# A nanobody against a DUF3052 protein, substitution by substitution

The target was a DUF3052 domain-containing protein from Hyphomicrobiales, and the sequence used may represent one domain of it. The binder was a nanobody (VHH).

Target sequence: MTTPTELLHRLQIRAGTRLWLINVPQHVAEEITAGAEVEPVSGDSYYDGALACFANPAEVETMVPRILKELPPDGLLWVAYRKGEAGKAAGLTRDRGWDVLEAGGLRPVRNVALDEEWSALRFRPKEMVKAAQGS

Starting nanobody: QVQLQESGGGLVQAGGSLRLSCAVSGITFSDYIYYWYRQAPGKQRELVAIIVSDSITTYADSAKGRFTISRDNTKNTVYLQMDNLKPEDTAVYYCNAFRALGDYWGQGTQVTVSS

Structure prediction before any mutation:
């Protein structure tokens, strides 16, 4: 039995997950698919989830509706942005640039590093998340 | 201008082999994930293979064990090696390059497998 990578543990991705990879840097893709336990798939096929590395809000606005169209209920959704000044200058941070996801009924629930350059946020449907603002 | 140009199709007897090529220009080759799709007459287009990196590939069930996707980063070219071809593999084969703000398709190359 192959041991999942540290990155897979941080992303809470199970063996056998079919994952639509969008803009994912090659080294990140190699790490999450190590041992052949995560299967990259096309967005035109069934997917259990998606991991998307976004350079700017235009990419988010273009791709999020496409991802959400066929994402299973509470399917795995990780969106990533560049850390620090690069992300800030591009308009994507932990707290900024994700309005289209919130409009789609999702909330961020976890933030992890993919590598030295990228951070990822996990989004889930609001009904799956305990309300932090006094609902 | 982005171009994906497929080549290498043709007529082949069942049991034979073909190698398709997809020459890519106008984009940074390594930034994209590459796909082969096919479409037989009267059928929906279907995924054949995905290449994320030289070591990370995925195949449709119909292609597993017979087809191999690969790429050459120095030539900006994606390949599909098709072995043990069957009449059911007859289709137009398309190359696709994908990322968030780029979804580019070739014109397709015809593969015809005679019995």
């Amino acid at each position: 039995m192959t041991t999942p990578t540290e990155l897979l543990h941080r992303l809470q991705i199970r063996a056998g997950t079919r994952l639509w990879l969008i803009n994912v840097p090659q080294h990140v893709a190699e790490e999450i698919t190590a041992g052949a336990e995560v299967e990259p798939v096309s967005g035109d096929s069934y997917y259990d989830g998606a991991l998307a590395c976004f350079a700017n809000p235009a990419e988010v606005e273009t791709m999020v509706p496409r991802i959400l169209k066929e994402l299973p209920p509470d399917g795995l959704l990780w969106v990533a942005y560049r850390k620090g000044e690069a992300g800030k200058a591009a308009g994507l941070t932990r707290d900024r640039g994700w309005d289209v996801l919130e409009a789609g009924g999702l909330r961020p629930v976890r933030n992890v590093a993919l590598d030295e350059e990228w951070s990822a946020l996990r989004f889930r449907p609001k009904e799956m998340v305990k309300a932090a603002q006094g609902s | 201008q982005v171009q994906l140009q497929e080549s290498g199709g043709g007529l082949v007897q069942a049991g034979g082999s073909l190698r398709l090529s997809c020459a890519v220009s106008g984009i940074t080759f390594s930034d994209y994930i590459y796909y082969w799709y096919r479409q037989a007459p009267g059928k929906q287009r279907e995924l054949v293979a995905i290449i994320v990196s030289d070591s990370i590939t995925t195949y449709a069930d119909s292609a597993k064990g017979r087809f191999t996707i690969s790429r050459d980063n120095t030539k900006n070219t994606v390949y599909l090696q098709m072995d043990n071809l069957k009449p059911e593999d007859t289709a137009v084969y398309y190359c696709n390059a994908f990322r968030a703000l780029g979804d580019y398709w070739g014109q397709g190359t015809q593969v015809t497998v005679s019995s």

Residues are numbered sequentially along each chain, without an antibody numbering scheme. The site on the target took in strand residues Trp20 to Ile22, Glu39 and Pro40, a helical face from Gln26 to Thr33, and another from Ala58 to Arg66. Loop residues, including Asn23, Val41, Ser42 and Asp44, completed it.

Every structure and binding outcome described here was computed, and none was measured. Each mutant was made from, and compared with, the best design up to that point, called the incumbent.

## Y35K

Tyr35, in the nanobody's CDR1, rested against target Ser42. In the Y35K mutant, the predicted bond with the target was far weaker than in the incumbent, which remained the starting design. No reliable binding arrangement emerged. Lysine replaces a broad ring with a flexible, charged chain, which may have been a poor partner for this uncharged loop residue.

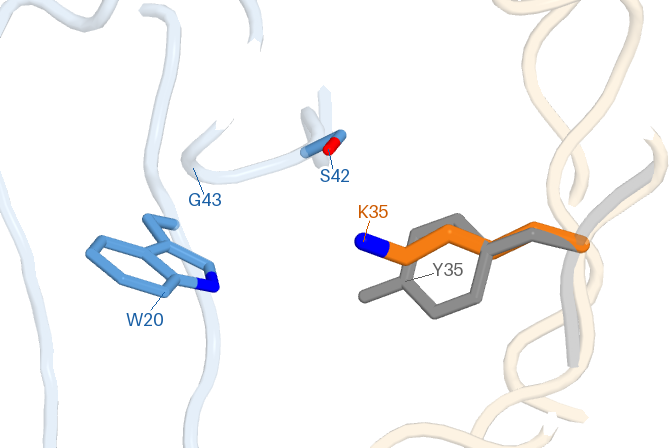
Y35K overlaid on the earlier pose near target Trp20, Ser42 and Gly43, with the old side chain gray, the new one orange and target residues blue. Each close-up shows one of several predicted models, with close polar atoms joined by dashes; the text counts only contacts that most of the models share.

## D103S

Asp103, in CDR3, formed a salt bridge with target Arg66. D103S seemed, in the prediction, to diminish affinity greatly and was discarded. The mutant could not be placed on the target with confidence. Serine cannot pair its charge with arginine as aspartate does, and the interface may have depended on that pairing at this stage.

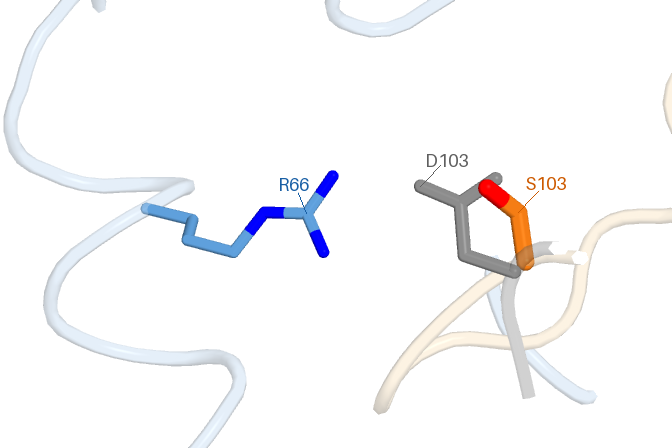
D103S superimposed on the earlier pose, beside target Arg66.

## F98M + A100P

Both substitutions fell in CDR3. Phe98 lay against the target's hydrophobic Trp20, Ile22 and Met63, while Ala100 touched Glu59 and Met63 and hydrogen-bonded through its backbone to Asn23. For the modelled complex, the pair was a strongly affinity-reducing change and was not kept.

The position of the nanobody became uncertain. Methionine lacks the flat face of phenylalanine, and proline constrains the backbone and removes its amide hydrogen. Either could have unsettled the loop, and their effects were not separated.

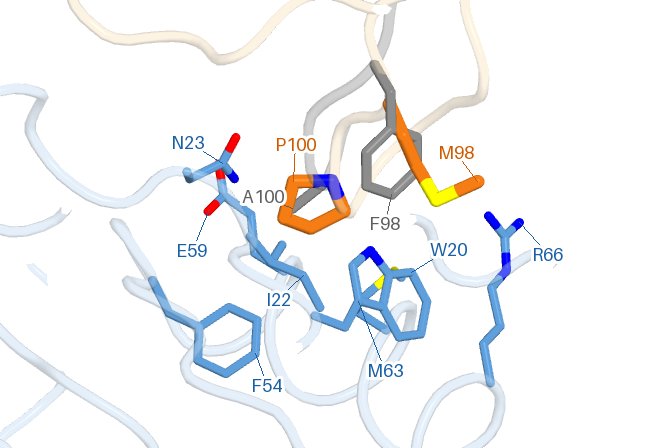
F98M + A100P among target residues including Trp20, Ile22, Asn23, Glu59 and Met63.

## I50P + A100Y

Ile50, in CDR2, covered target Val41 and Ser42, and Ala100 sat by Asn23, Glu59 and Met63. For this mutant, the predicted strength of binding shrank sharply, and the starting design stood. No dependable complex was obtained. Proline may have distorted the strand leading into CDR2, or tyrosine may have overfilled the space around the alanine.

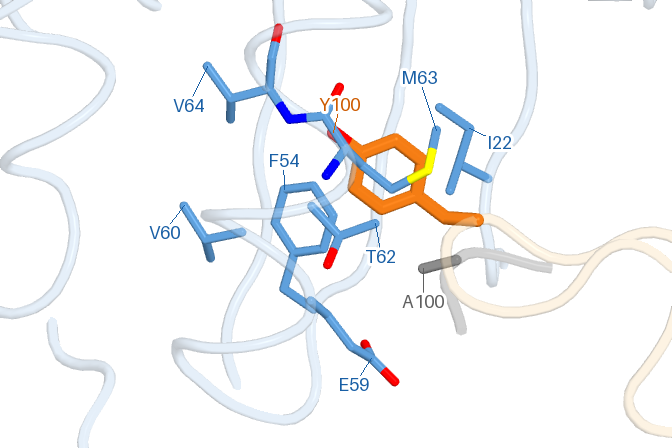
A100Y laid onto the earlier pose, with nearby target residues including Ile22, Glu59, Thr62 and Met63.

## I56V

Ile56, in CDR2, touched target Ala29, Glu30, Thr33 and Pro40. In the I56V mutant, the computed bond with the target was stronger than in the incumbent, and the substitution was carried forward.

Val56 kept the contacts with Glu30 and Thr33 but no longer reached Ala29 or Pro40, so added contact at this position did not explain the gain. Valine is shorter by one carbon and may have let CDR2 settle more comfortably against the helix.

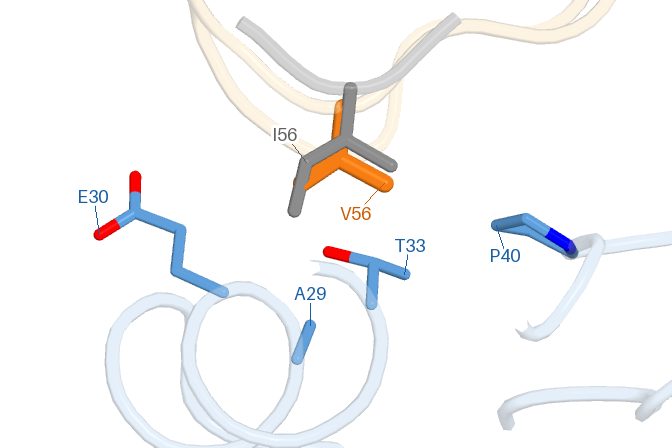
I56V with target Ala29, Glu30, Thr33 and Pro40.

## S53T

In the new incumbent, Ser53 of CDR2 lay against target Gln26 and Glu30 and hydrogen-bonded to the latter. S53T was predicted to enhance affinity, and it joined I56V.

Thr53 preserved the same interactions, while the nanobody's Phe98 gained a contact with target Arg66. Threonine retains the hydroxyl and adds a methyl branch, which perhaps steadied the loop without sacrificing the hydrogen bond.

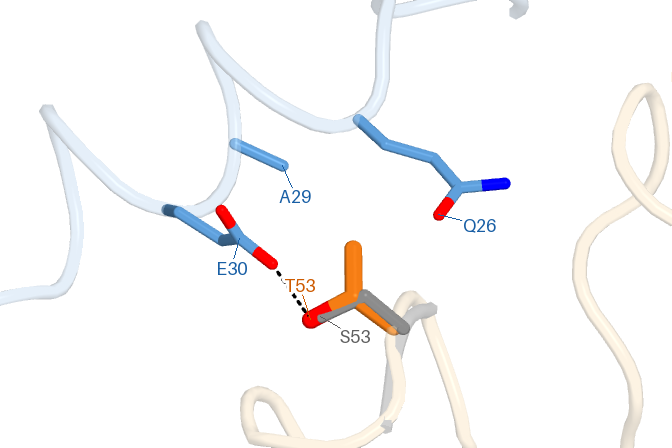
S53T beside target Gln26, Ala29 and Glu30.

## Y35F + I50K + T58K

The nanobody's Tyr35 touched target Ser42, and its Ile50 touched Val41 and Ser42. Thr58, in CDR2, lay against Glu39 and hydrogen-bonded to the backbone of Pro40. Together, the substitutions were a strongly affinity-reducing change in the model and were dropped.

No convincing pose remained. Lys50 would have brought a charge against nonpolar Val41. Lys58, although complementary in charge to Glu39, lacked the short hydroxyl-bearing side chain suited to meeting the target backbone. Neither these changes nor the loss of the Tyr35 hydroxyl could be singled out.

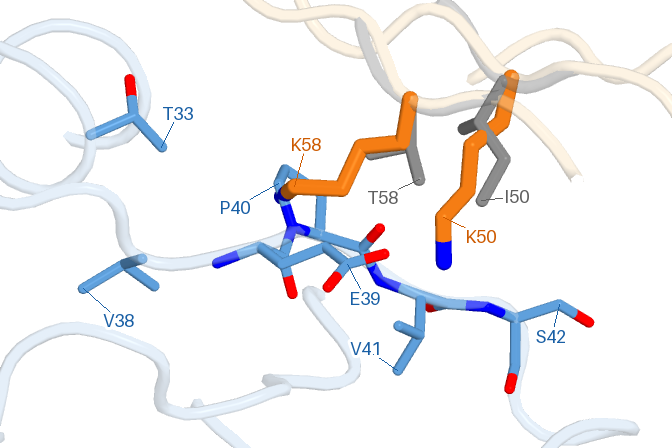
I50K and T58K overlaid on the earlier pose, along target residues including Glu39, Pro40, Val41 and Ser42.

## T53H + R99I

Thr53 touched target Gln26 and hydrogen-bonded to Glu30. Arg99, in CDR3, rested on Asn23 and formed a salt bridge with Glu59. For the double mutant, the expected strength of binding fell steeply, and the incumbent was retained.

The model offered no trustworthy complex. Histidine may have been too bulky for a place that suited serine and threonine, and isoleucine could not supply arginine's charge. Either or both might have been responsible.

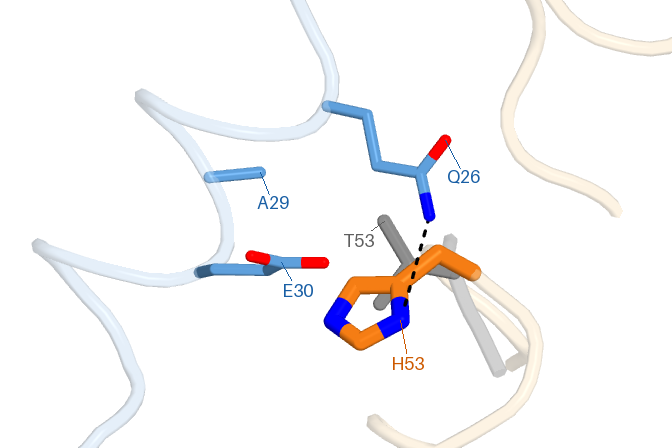
T53H next to target Gln26, Ala29 and Glu30.

## S30Y

Ser30, in CDR1, hydrogen-bonded through its backbone to target Gln26. In the S30Y mutant, the modelled bond with the target was much weaker than in the incumbent, and the change was set aside.

Tyr30 made no persistent contact with the target. Elsewhere, the nanobody's Val52 lost touch with Leu21, Phe98 with Arg66, and Arg99 with Asn23. The disturbance thus extended well beyond the substituted residue, although the contacts did not reveal why.

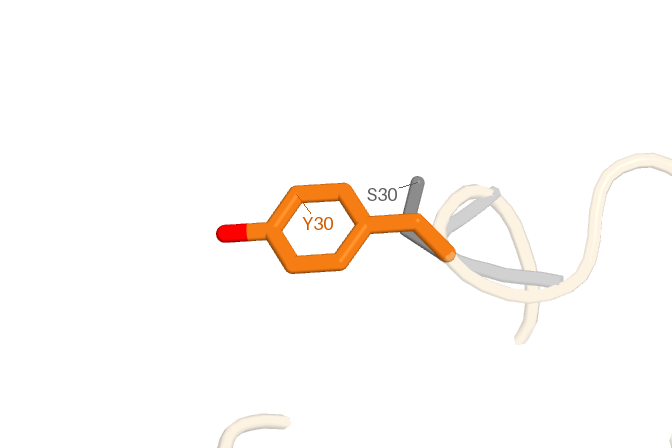
S30Y with the previous nanobody laid onto the new pose, and no target residue close enough to be drawn.

## A100G

Ala100 held its backbone against target Asn23 and nestled by Glu59 and Met63. A100G appeared to diminish predicted affinity severely and was rejected.

The nanobody adopted a different pose, in which Gly100 made a backbone-to-backbone hydrogen bond with target Gly104, outside the original site. Glycine removes the methyl group and frees the backbone, so the alanine had probably both filled a small space and helped to hold CDR3 in shape.

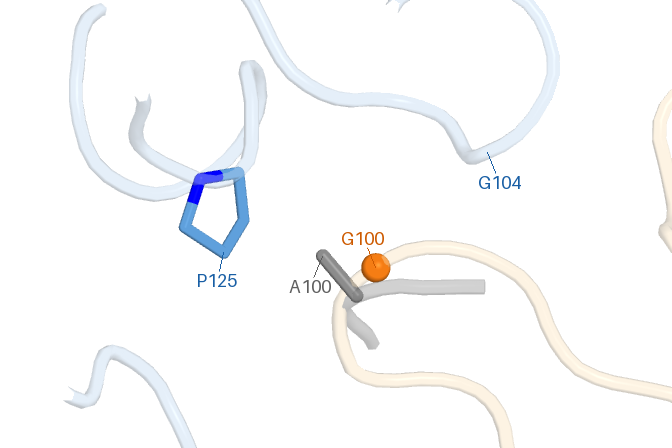
A100G with the previous nanobody laid onto the new pose, near target Gly104 and Pro125.

## A100Y

Tyrosine was next placed at position 100 alone, replacing the alanine that touched target Asn23, Glu59 and Met63. For the computed complex, A100Y was a strongly affinity-reducing change, and alanine stayed.

No pose could be assigned with confidence. Tyrosine was therefore disruptive even without I50P, most likely because its ring could not fit where a methyl group had sat.

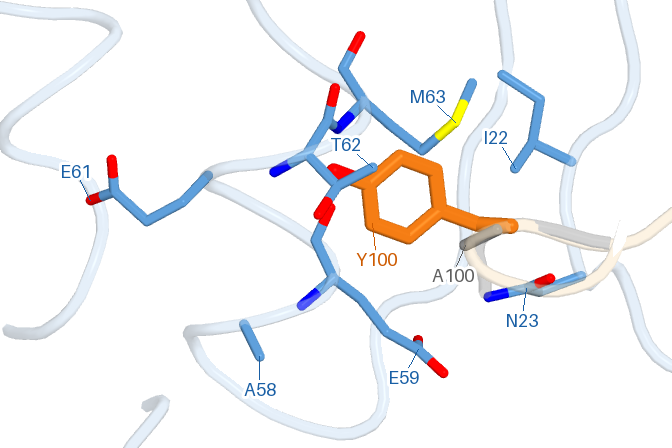
A100Y superimposed on the earlier pose, among target residues including Ile22, Asn23, Glu59 and Met63.

## L101Y

Leu101, in CDR3, lay on the target helix at Glu59 and Thr62. For the L101Y mutant, the predicted strength of binding dropped greatly, leaving the incumbent unchanged. The docking geometry was no longer well defined. Leucine can cover the nonpolar portions of these side chains, whereas a longer, rigid ring with a polar tip may have fitted them poorly.

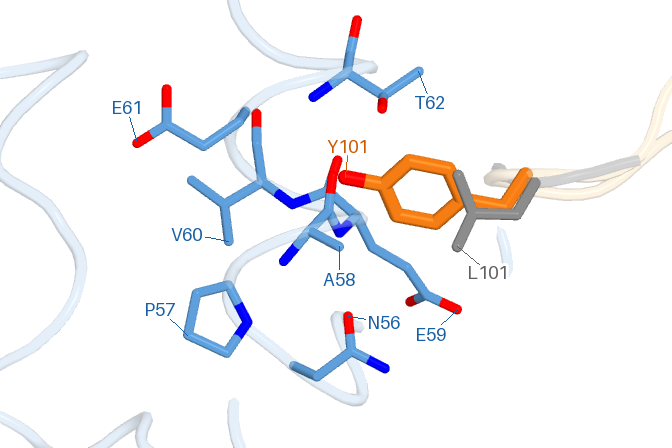
L101Y overlaid on the earlier pose, near target residues including Ala58, Glu59 and Thr62.

## V56I + A100I

Val56 touched target Glu30 and Thr33, and Ala100 adjoined Asn23, Glu59 and Met63. In this mutant, the bond with the target was computed to be far weaker than in the incumbent, and neither substitution was kept.

Again no reliable complex appeared. Ile56 had been compatible with the starting pose, although less favorable than valine, so suspicion fell mainly on Ile100. Its branched side chain could have crowded the target, but it was not tested alone.

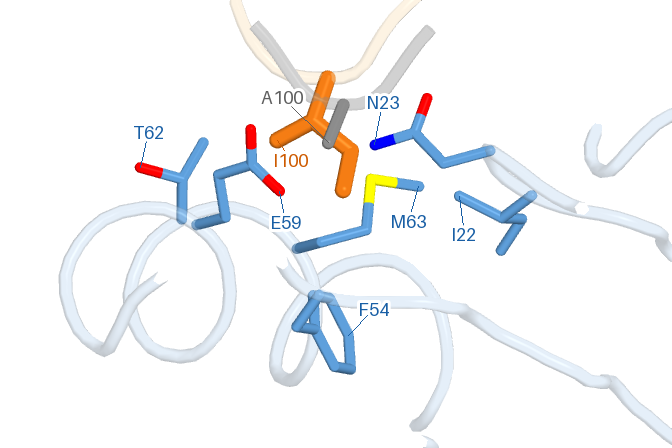
A100I surrounded by target residues including Ile22, Asn23, Glu59 and Met63.

## S30Y + S55R + D103T

The backbone of Ser30 hydrogen-bonded to target Gln26, and Ser55 in CDR2 only grazed Glu30. Asp103 by now had just a marginal contact with Arg66. The combination seemed to enhance affinity in the prediction and became the incumbent.

Tyr30 kept the backbone bond to Gln26, added a further hydrogen bond and lay against that residue. Arg55 formed a salt bridge with Glu30. Thr103 had no lasting target contact, and Phe98 no longer touched Arg66.

The new charge pair was a plausible source of the gain, though no mutant isolated it. Since S30Y alone had fared badly, its effect evidently depended on its companions. Giving up Asp103 may have cost little because its salt bridge had already faded.

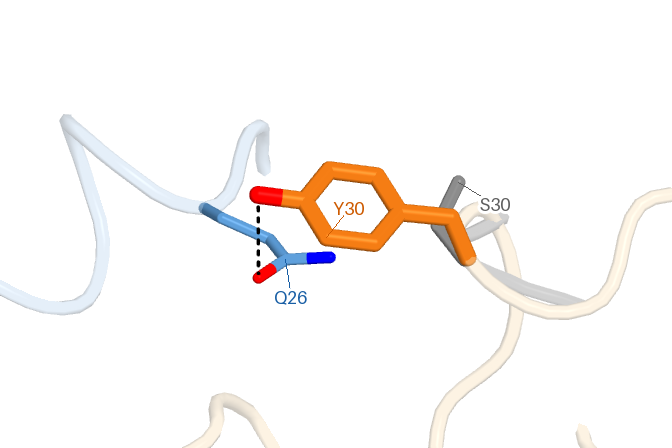
S30Y beside target Gln26.

## Y30D + D54E

Tyr30 lay against target Gln26 and hydrogen-bonded to it, while Asp54 in CDR2 had no regular partner on the target. For the modelled complex, Y30D + D54E was an affinity-enhancing change, and both substitutions were retained.

Asp30 kept only the backbone bond to Gln26, and Glu54 remained out of steady contact. The nanobody's Thr58 lost its packing against Pro40 but still hydrogen-bonded to its backbone. These contacts did not account for the improvement, although they suggested that the tyrosine ring had been dispensable.

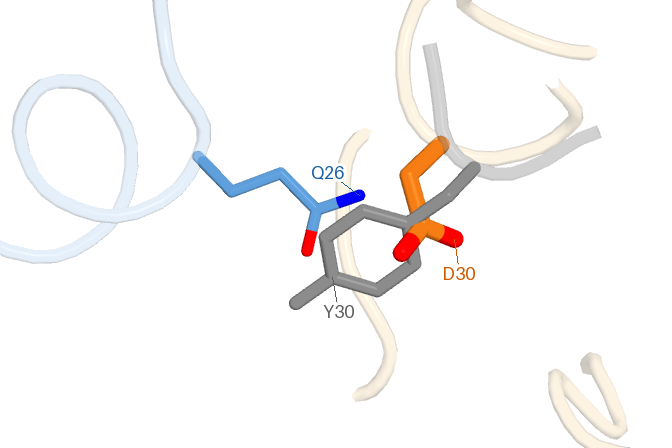
Y30D next to target Gln26.

## The resulting design

This mutant was the best design overall. It differed from the start by S30D + S53T + D54E + S55R + I56V + D103T and was predicted to bind far better, with a confidently modelled interface.

Final nanobody: QVQLQESGGGLVQAGGSLRLSCAVSGITFDDYIYYWYRQAPGKQRELVAIIVTERVTTYADSAKGRFTISRDNTKNTVYLQMDNLKPEDTAVYYCNAFRALGTYWGQGTQVTVSS

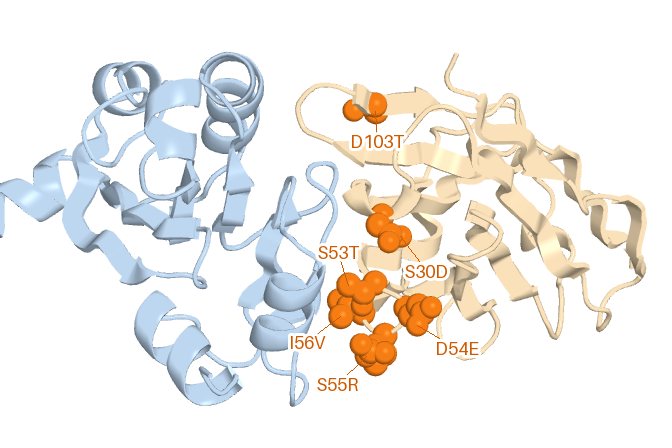
The whole final complex, with the target pale blue, the nanobody pale orange and the side chains that differ from the start as orange spheres.

## What the target wanted from a binder

The predictions favored keeping the core of CDR3: aromatic Phe98 against target Trp20, Ile22 and Met63, Arg99 by Asn23, and aliphatic Leu101 along Ala58, Glu59 and Thr62. Position 100 appeared to need alanine, since glycine, tyrosine and the combinations containing proline or isoleucine all fared badly.

On the helix bearing target Glu30, they favored a small hydroxyl side chain at binder position 53 and a compact hydrophobic one at 56, best met by threonine and valine. Arginine at 55 supplied a complementary charge, though its benefit was seen only in combination. Position 30 reached Gln26 through its backbone, and aspartate there and glutamate at 54 were favored only as a pair.

The remaining interface was carried by nonpolar Ile33, Ile50 and Val52 over target Leu21 and Pro40 to Ser42, by Tyr35 against Ser42, and by hydrogen bonds from Tyr37 to Ser42 and Asp44 and from Thr58 to Pro40. Of these, only position 35 was varied alone.

The predictions argued against lysine at 35 and tyrosine at 101 and, less directly, against proline or lysine at 50, lysine at 58 and histidine at 53. They also cautioned against removing Asp103 while it paired with target Arg66.